Our target is the signal recognition particle 19 kDa protein from a Nitrososphaeria archaeon.

Target sequence: MIRREGYIIWLEYFDAGLSRSEGRRVPVRLAVKNPTLELLLKSSQKLGWPAEPLDKRHPSTWWKRGASVLVKPPKGVRKAQAIKQLAQNMRERS

The site combines hydrophobic strand residues, I8, W10 and L70, with helical E12, Y13 and K79 and loop residues such as R25, L54 and R65.

We begin with this 88-residue minibinder: DPEFESFLRILRHMEPDDEDDILAFLRSFVRYSGGDEELQREIARAFARRHRRDRRTARRTLRGVLRRARGDPDLQRLVRVFLRAVAQ

Here is the predicted structure of the unmutated complex.
Amino acid sequence: MIRREGYIIWLEYFDAGLSRSEGRRVPVRLAVKNPTLELLLKSSQKLGWPAEPLDKRHPSTWWKRGASVLVKPPKGVRKAQAIKQLAQNMRERS
Amino acid sequence: DPEFESFLRILRHMEPDDEDDILAFLRSFVRYSGGDEELQREIARAFARRHRRDRRTARRTLRGVLRRARGDPDLQRLVRVFLRAVAQ
Repeated sequence: MIRREGYIIWLEYFDAGLSRSEGRRVPVRLAVKNPTLELLLKSSQKLGWPAEPLDKRHPSTWWKRGASVLVKPPKGVRKAQAIKQLAQNMRERS
Repeated sequence: DPEFESFLRILRHMEPDDEDDILAFLRSFVRYSGGDEELQREIARAFARRHRRDRRTARRTLRGVLRRARGDPDLQRLVRVFLRAVAQ
């Protein structure tokens, strides 16, 4: 079966309030306090990577984890590289 | 239910060996389902069907998630529901 291009990117990957065991996937110095879906989507947009929210749940997620986006970087960009670049962009804020 | 459909969409893109994705997914579903055991069995069956060709890997990853769920009984229960579904 041919696998679809793209990676599931969860907001908690970037959350400075989470330990690695709890789901953070970037070093704390690259992490963001209380990341939002809007910030993640803007980061993907700035990188030129198509992105689609996979979670159409209630917009208020400050007390919920689990918002996720399907992000489609170019071929050759590994998931760890994509996460790092998204994080760097999210920290630049704007 | 559009929210349950969102979980099914996420499942379509999950890899059976990505422990962090599965952990994030299960935590989110616990909050969504509360204690609704039928919803939990339904999503677990969907997960098992999605990874039918990768059962060994999925089982291994779920055991890793179970270890990381220490101290969270609701999450542990859901992981065990998933483990049972994959074992069938």

Every structure and outcome here is computed rather than measured. Each variant is built on the best design so far, which we call the reference.

## Variant 1: M14L

We first replace a loop methionine, whose contacts are unknown because the starting binder cannot be placed reliably. The calculation shows no preference. With leucine there is still no dependable complex to interpret.

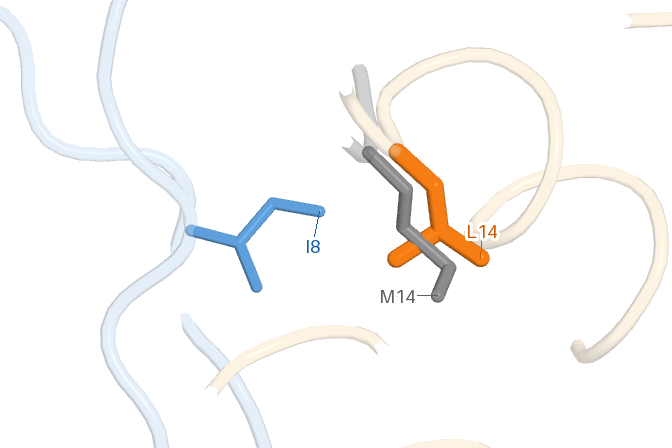
M14L with target I8, showing the old side chain in gray, the new one in orange and the target in blue. Each close-up shows one of several predicted models, with close polar atoms joined by dashes; a bond that most other predictions lack is treated as absent in the text.

## Variant 2: A24L

Still without a reliable pose, we enlarge an alanine in binder helix 2. Computed binding goes up sharply, and this becomes the reference. The binder now settles into place, with its L24 against target W10, E12 and Y13. Leucine probably covers an aromatic patch that alanine is too short to reach.

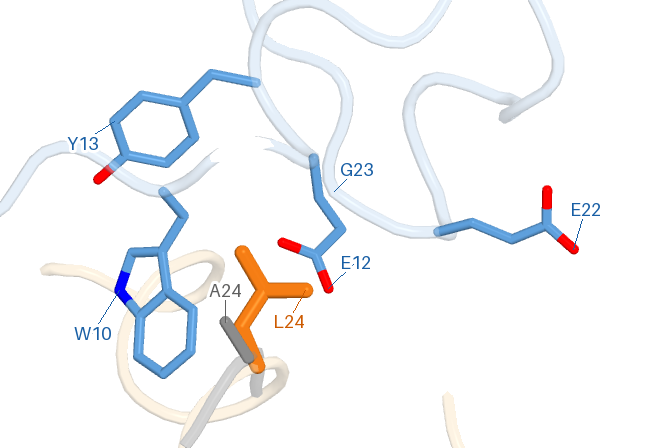
A24L with target W10, E12 and Y13.

## Variant 3: H13Y+R50Q

Binder H13, in helix 1, rests on target I8 and L70, while R50 in helix 3 has no lasting partner. The pair scores level with the reference and is not kept. Tyrosine adds target I2 and L54, and glutamine grazes R4, so more contact need not mean better predicted binding.

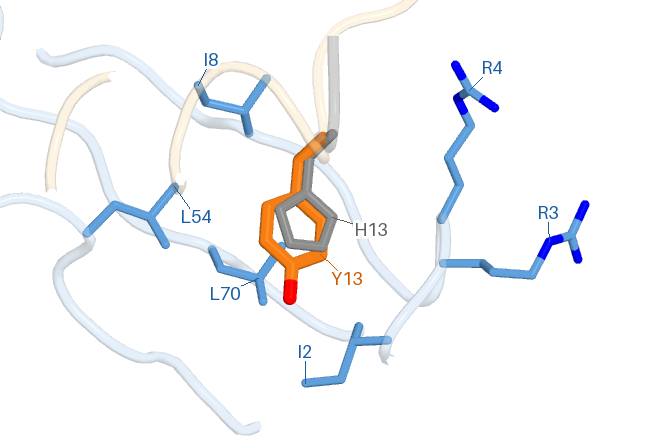
H13Y with target I2, I8, L54 and L70.

## Variant 4: E3Y+S28E

In binder helix 1, E3 touches target R57 and forms a salt bridge with R65, which S28 of binder helix 2 also contacts. This variant is disfavored by the calculation. Tyrosine keeps the R57 contact but loses the bridge, and the new glutamate lies against target G66, near E12. Either lost attraction or like-charge repulsion could be responsible.

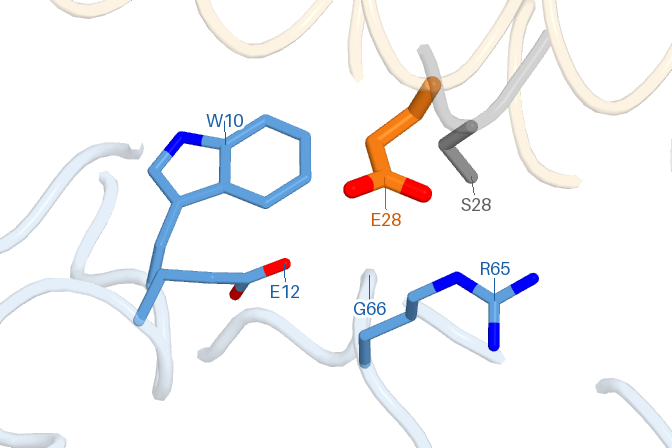
S28E with target E12, R65 and G66.

## Variant 5: L23F

Next is binder L23, in helix 2, which leans on target E22. With phenylalanine, computed binding goes down. The ring still meets E22, but binder R68 loses its hydrogen bond to the target R20 backbone, perhaps because the extra bulk shifts this edge.

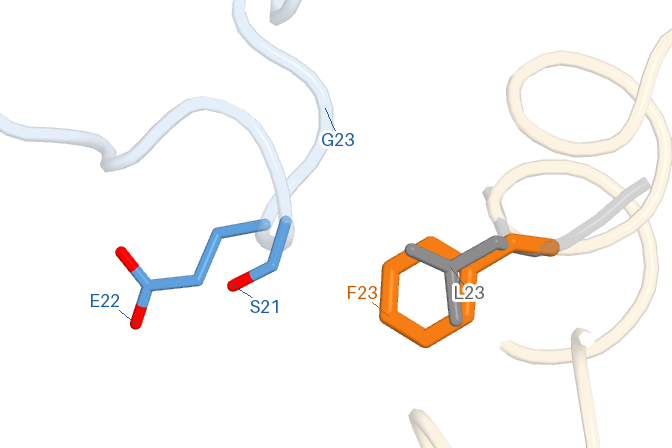
L23F with target S21, E22 and G23.

## Variant 6: F25L

Along the same helix, binder F25 lies against target W10. Leucine scores below the reference. It still reaches W10, but a flat aromatic ring may fit the tryptophan better.

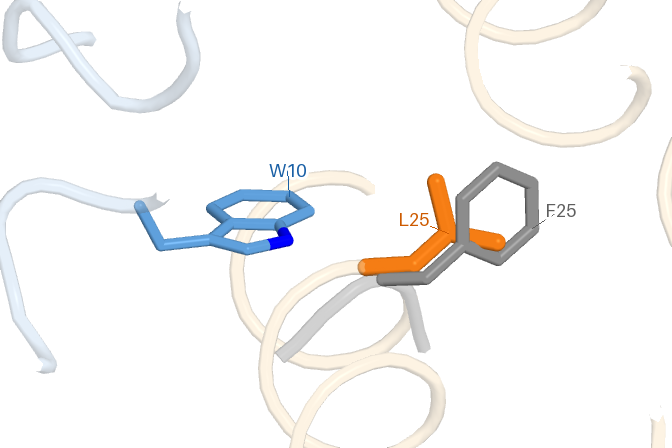
F25L with target W10.

## Variant 7: L24F+S28N

Binder L24 covers target W10, E12 and Y13, and binder S28 meets target R65. Changing both is strongly disfavored. Phenylalanine adds target G23 and asparagine brushes W10, while binder D18 and D21 lose their salt bridges to target R25. The larger ring may displace the helix, though we cannot separate the substitutions.

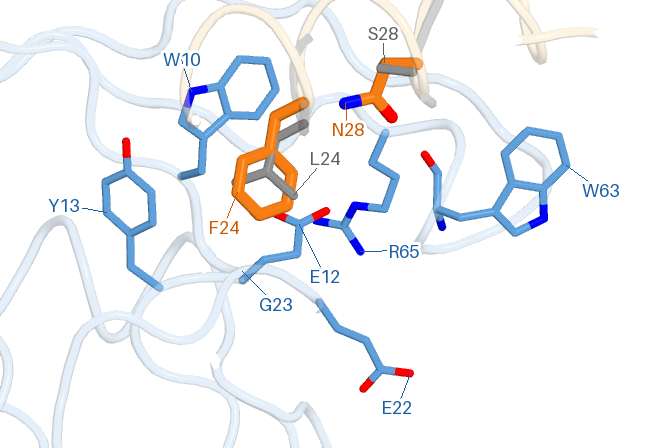
L24F+S28N with target W10, E12, Y13, G23 and R65.

## Variant 8: H13Y+E19V+F29V+E37R

Of these binder residues, only H13 has steady target partners, I8 and L70; the others sit in helices 2 and 3. Computed binding is essentially unchanged, so the reference stays. Tyrosine meets target E5, L54 and L70, and the other new side chains make no lasting contact.

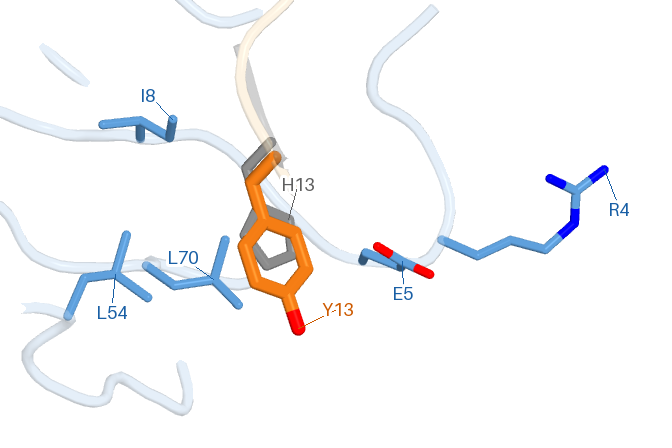
H13Y with target E5, L54 and L70.

## Variant 9: L23Q

We return to binder L23, beside target E22, with a polar replacement. It scores below the reference. Glutamine hydrogen-bonds to the target S21 backbone, but binder R68 again loses its bond to target R20. Leucine seems to accommodate that neighboring interaction better than either replacement.

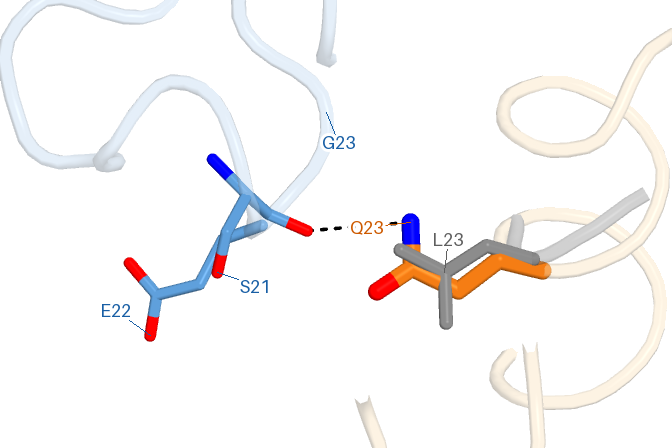
L23Q with target S21, E22 and G23.

## Variant 10: D21W+F25M

Binder D21, in helix 2, hydrogen-bonds to target Y13 and forms salt bridges with R25 and K79; binder F25 contacts target W10. Computed binding drops steeply, and no reliable pose remains. Losing an acid between two basic residues is a plausible cause, although losing the phenyl ring may contribute.

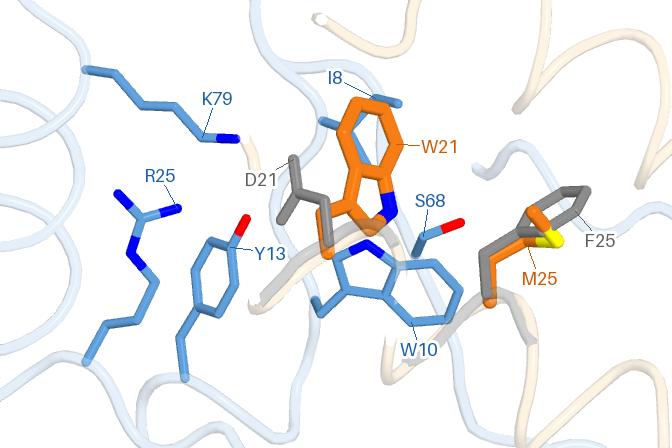
D21W+F25M overlaid on the reference pose, with target W10, Y13, R25 and K79.

## Variant 11: I10R+M14I+D21K+Y32W

Here we alter binder D21 again, together with I10 in helix 1, which touches target W10 and L54. Binder M14 rests on target I8, and binder Y32 has no steady partner. The combination scores far below the reference and cannot be placed with confidence. Lysine may repel target R25 and K79, and arginine may suit the hydrophobic patch poorly, but neither is tested alone.

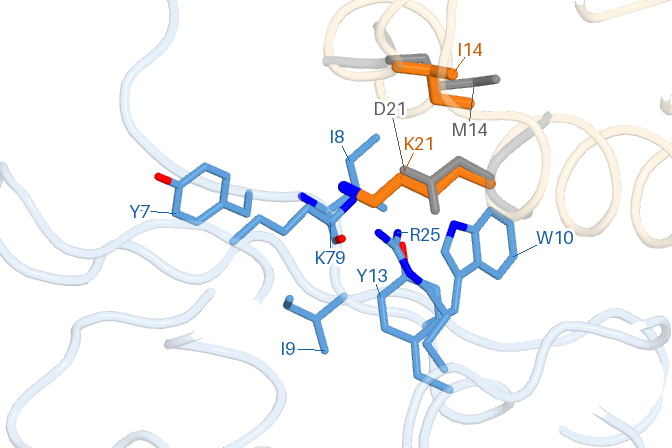
M14I+D21K overlaid on the reference pose, with target I8, Y13, R25 and K79.

## Variant 12: H13Y+E15P

Binder H13, against target I8 and L70, now changes alongside E15, a loop residue without a steady contact. The calculation favors this pair, and we carry both forward. Tyrosine lies on target L54 and L70, while proline skims I8. Since the earlier H13Y combinations gave no gain, proline may help by stiffening the loop, alone or in concert with tyrosine.

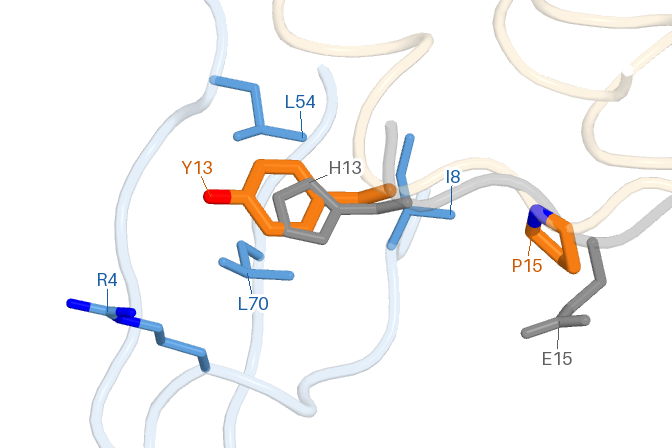
H13Y+E15P with target I8, L54 and L70.

## Variant 13: Y13A

Now we trim that binder tyrosine, which contacts target L54 and L70. Computed binding goes down. Alanine only grazes target I8 and L54, and binder I10 loses touch with target I8. This patch appears to prefer a side chain with more reach.

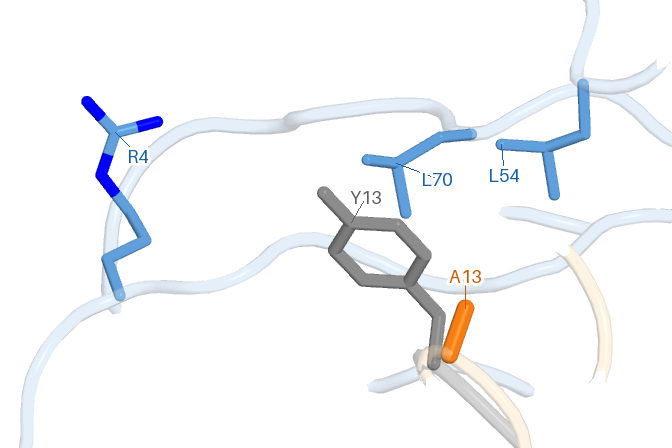
Y13A with target L54 and L70.

## Variant 14: D18W+R68L

Binder loop residue D18 pairs with target R25 and K79, while R68 in binder helix 4 hydrogen-bonds to the target backbone at R20 and S21. The variant is heavily disfavored. Tryptophan lies against target Y7 and K79, and leucine finds no steady partner. The new packing apparently cannot replace the polar interactions, though we cannot say which loss matters more.

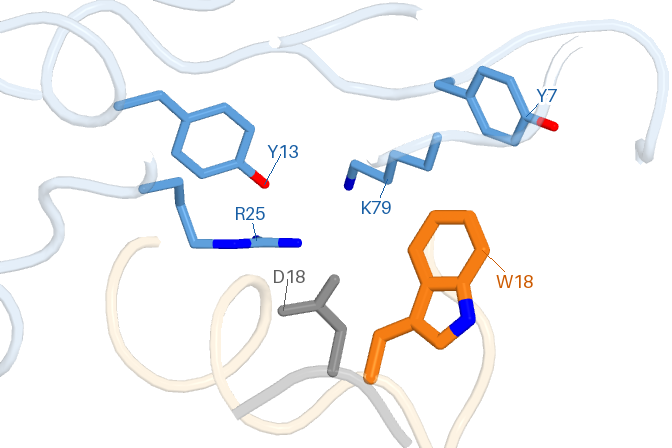
D18W with target Y7, R25 and K79.

## Variant 15: D18T+L24M

This pair changes the binder acid facing target R25 and K79 and the leucine covering target W10, E12 and Y13. It scores far below the reference, with no trustworthy pose. Threonine's lack of charge, methionine's flexibility or both could be the cause.

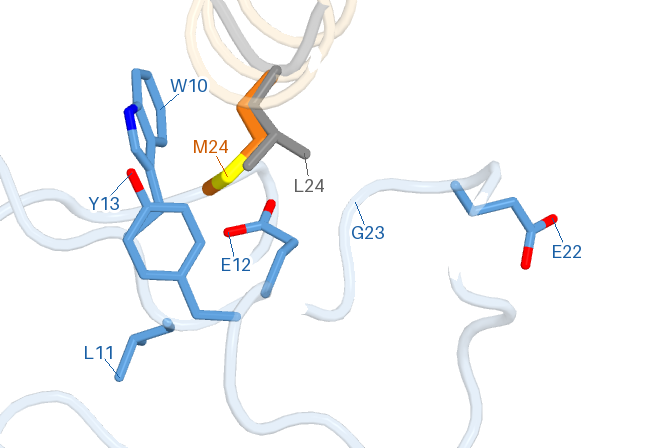
L24M overlaid on the reference pose, with target W10, E12 and Y13.

## Variant 16: L24V

What if we shorten only binder L24, over target W10, E12 and Y13? Computed binding falls sharply. Valine keeps W10 and E12 but misses target Y13, and binder R68 loses its bond to target S21. Leucine's reach seems important here.

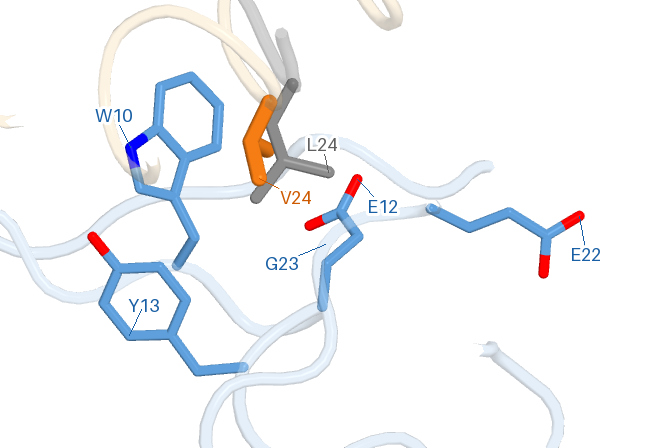
L24V with target W10, E12 and Y13.

## Variant 17: F7H+E42R+D54E+R63L

These binder positions lie in helix 1, helix 3, a loop and helix 4, and none steadily touches the target. The variant scores above the reference and replaces it. The new residues make no steady target contacts either, so the contacts do not explain the gain.

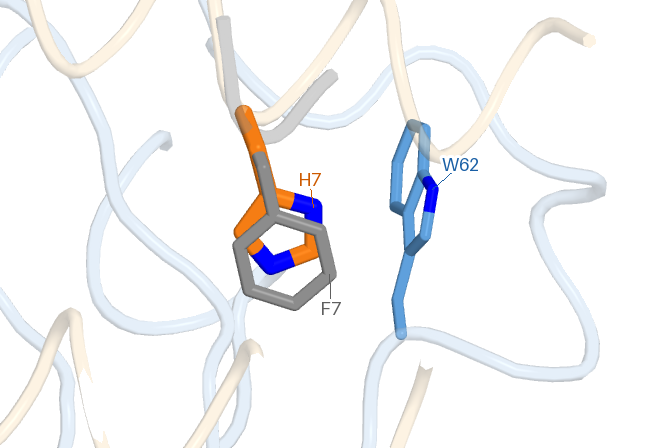
F7H with target W62.

## What this target wants

The best design overall is variant 17, which carries F7H+H13Y+E15P+A24L+E42R+D54E+R63L. It scores far above the start and has a confidently predicted interface.

Final sequence: DPEFESHLRILRYMPPDDEDDILLFLRSFVRYSGGDEELQRRIARAFARRHRRERRTARRTLLGVLRRARGDPDLQRLVRVFLRAVAQ

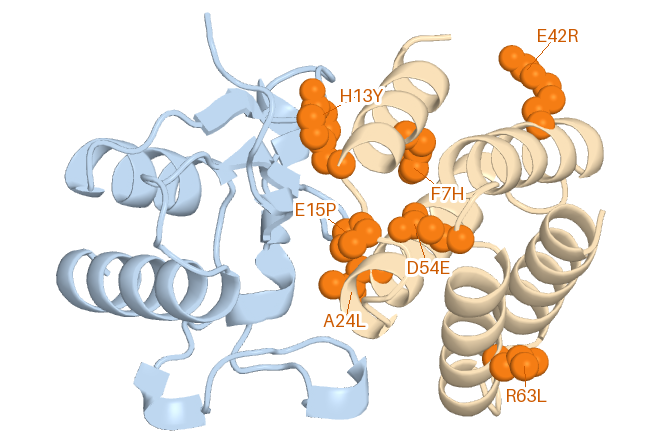
The final complex, with the target pale blue, the binder pale orange and side chains that differ from the start as orange spheres.

The predictions favor a hydrophobic center built around leucine at binder position 24, over target W10, E12 and Y13. Beside it, they favor aromatic binder F25 on target W10, and a ring such as binder Y13 on target L54 and L70, accompanied by proline at binder position 15. Binder I10 extends this nonpolar surface, and binder L23 is preferred against target E22.

Around that center, the favored designs keep binder acids D18 and D21 facing target R25 and K79, binder E3 near the target's loop arginines, and binder R68 bonded to the target backbone at S21. The calculations argue against shrinking position 24 or putting phenylalanine or glutamine at 23. More tentatively, because these substitutions came in combinations, they discourage phenylalanine or methionine at 24, removing those charged anchors, and placing an acid beside target E12.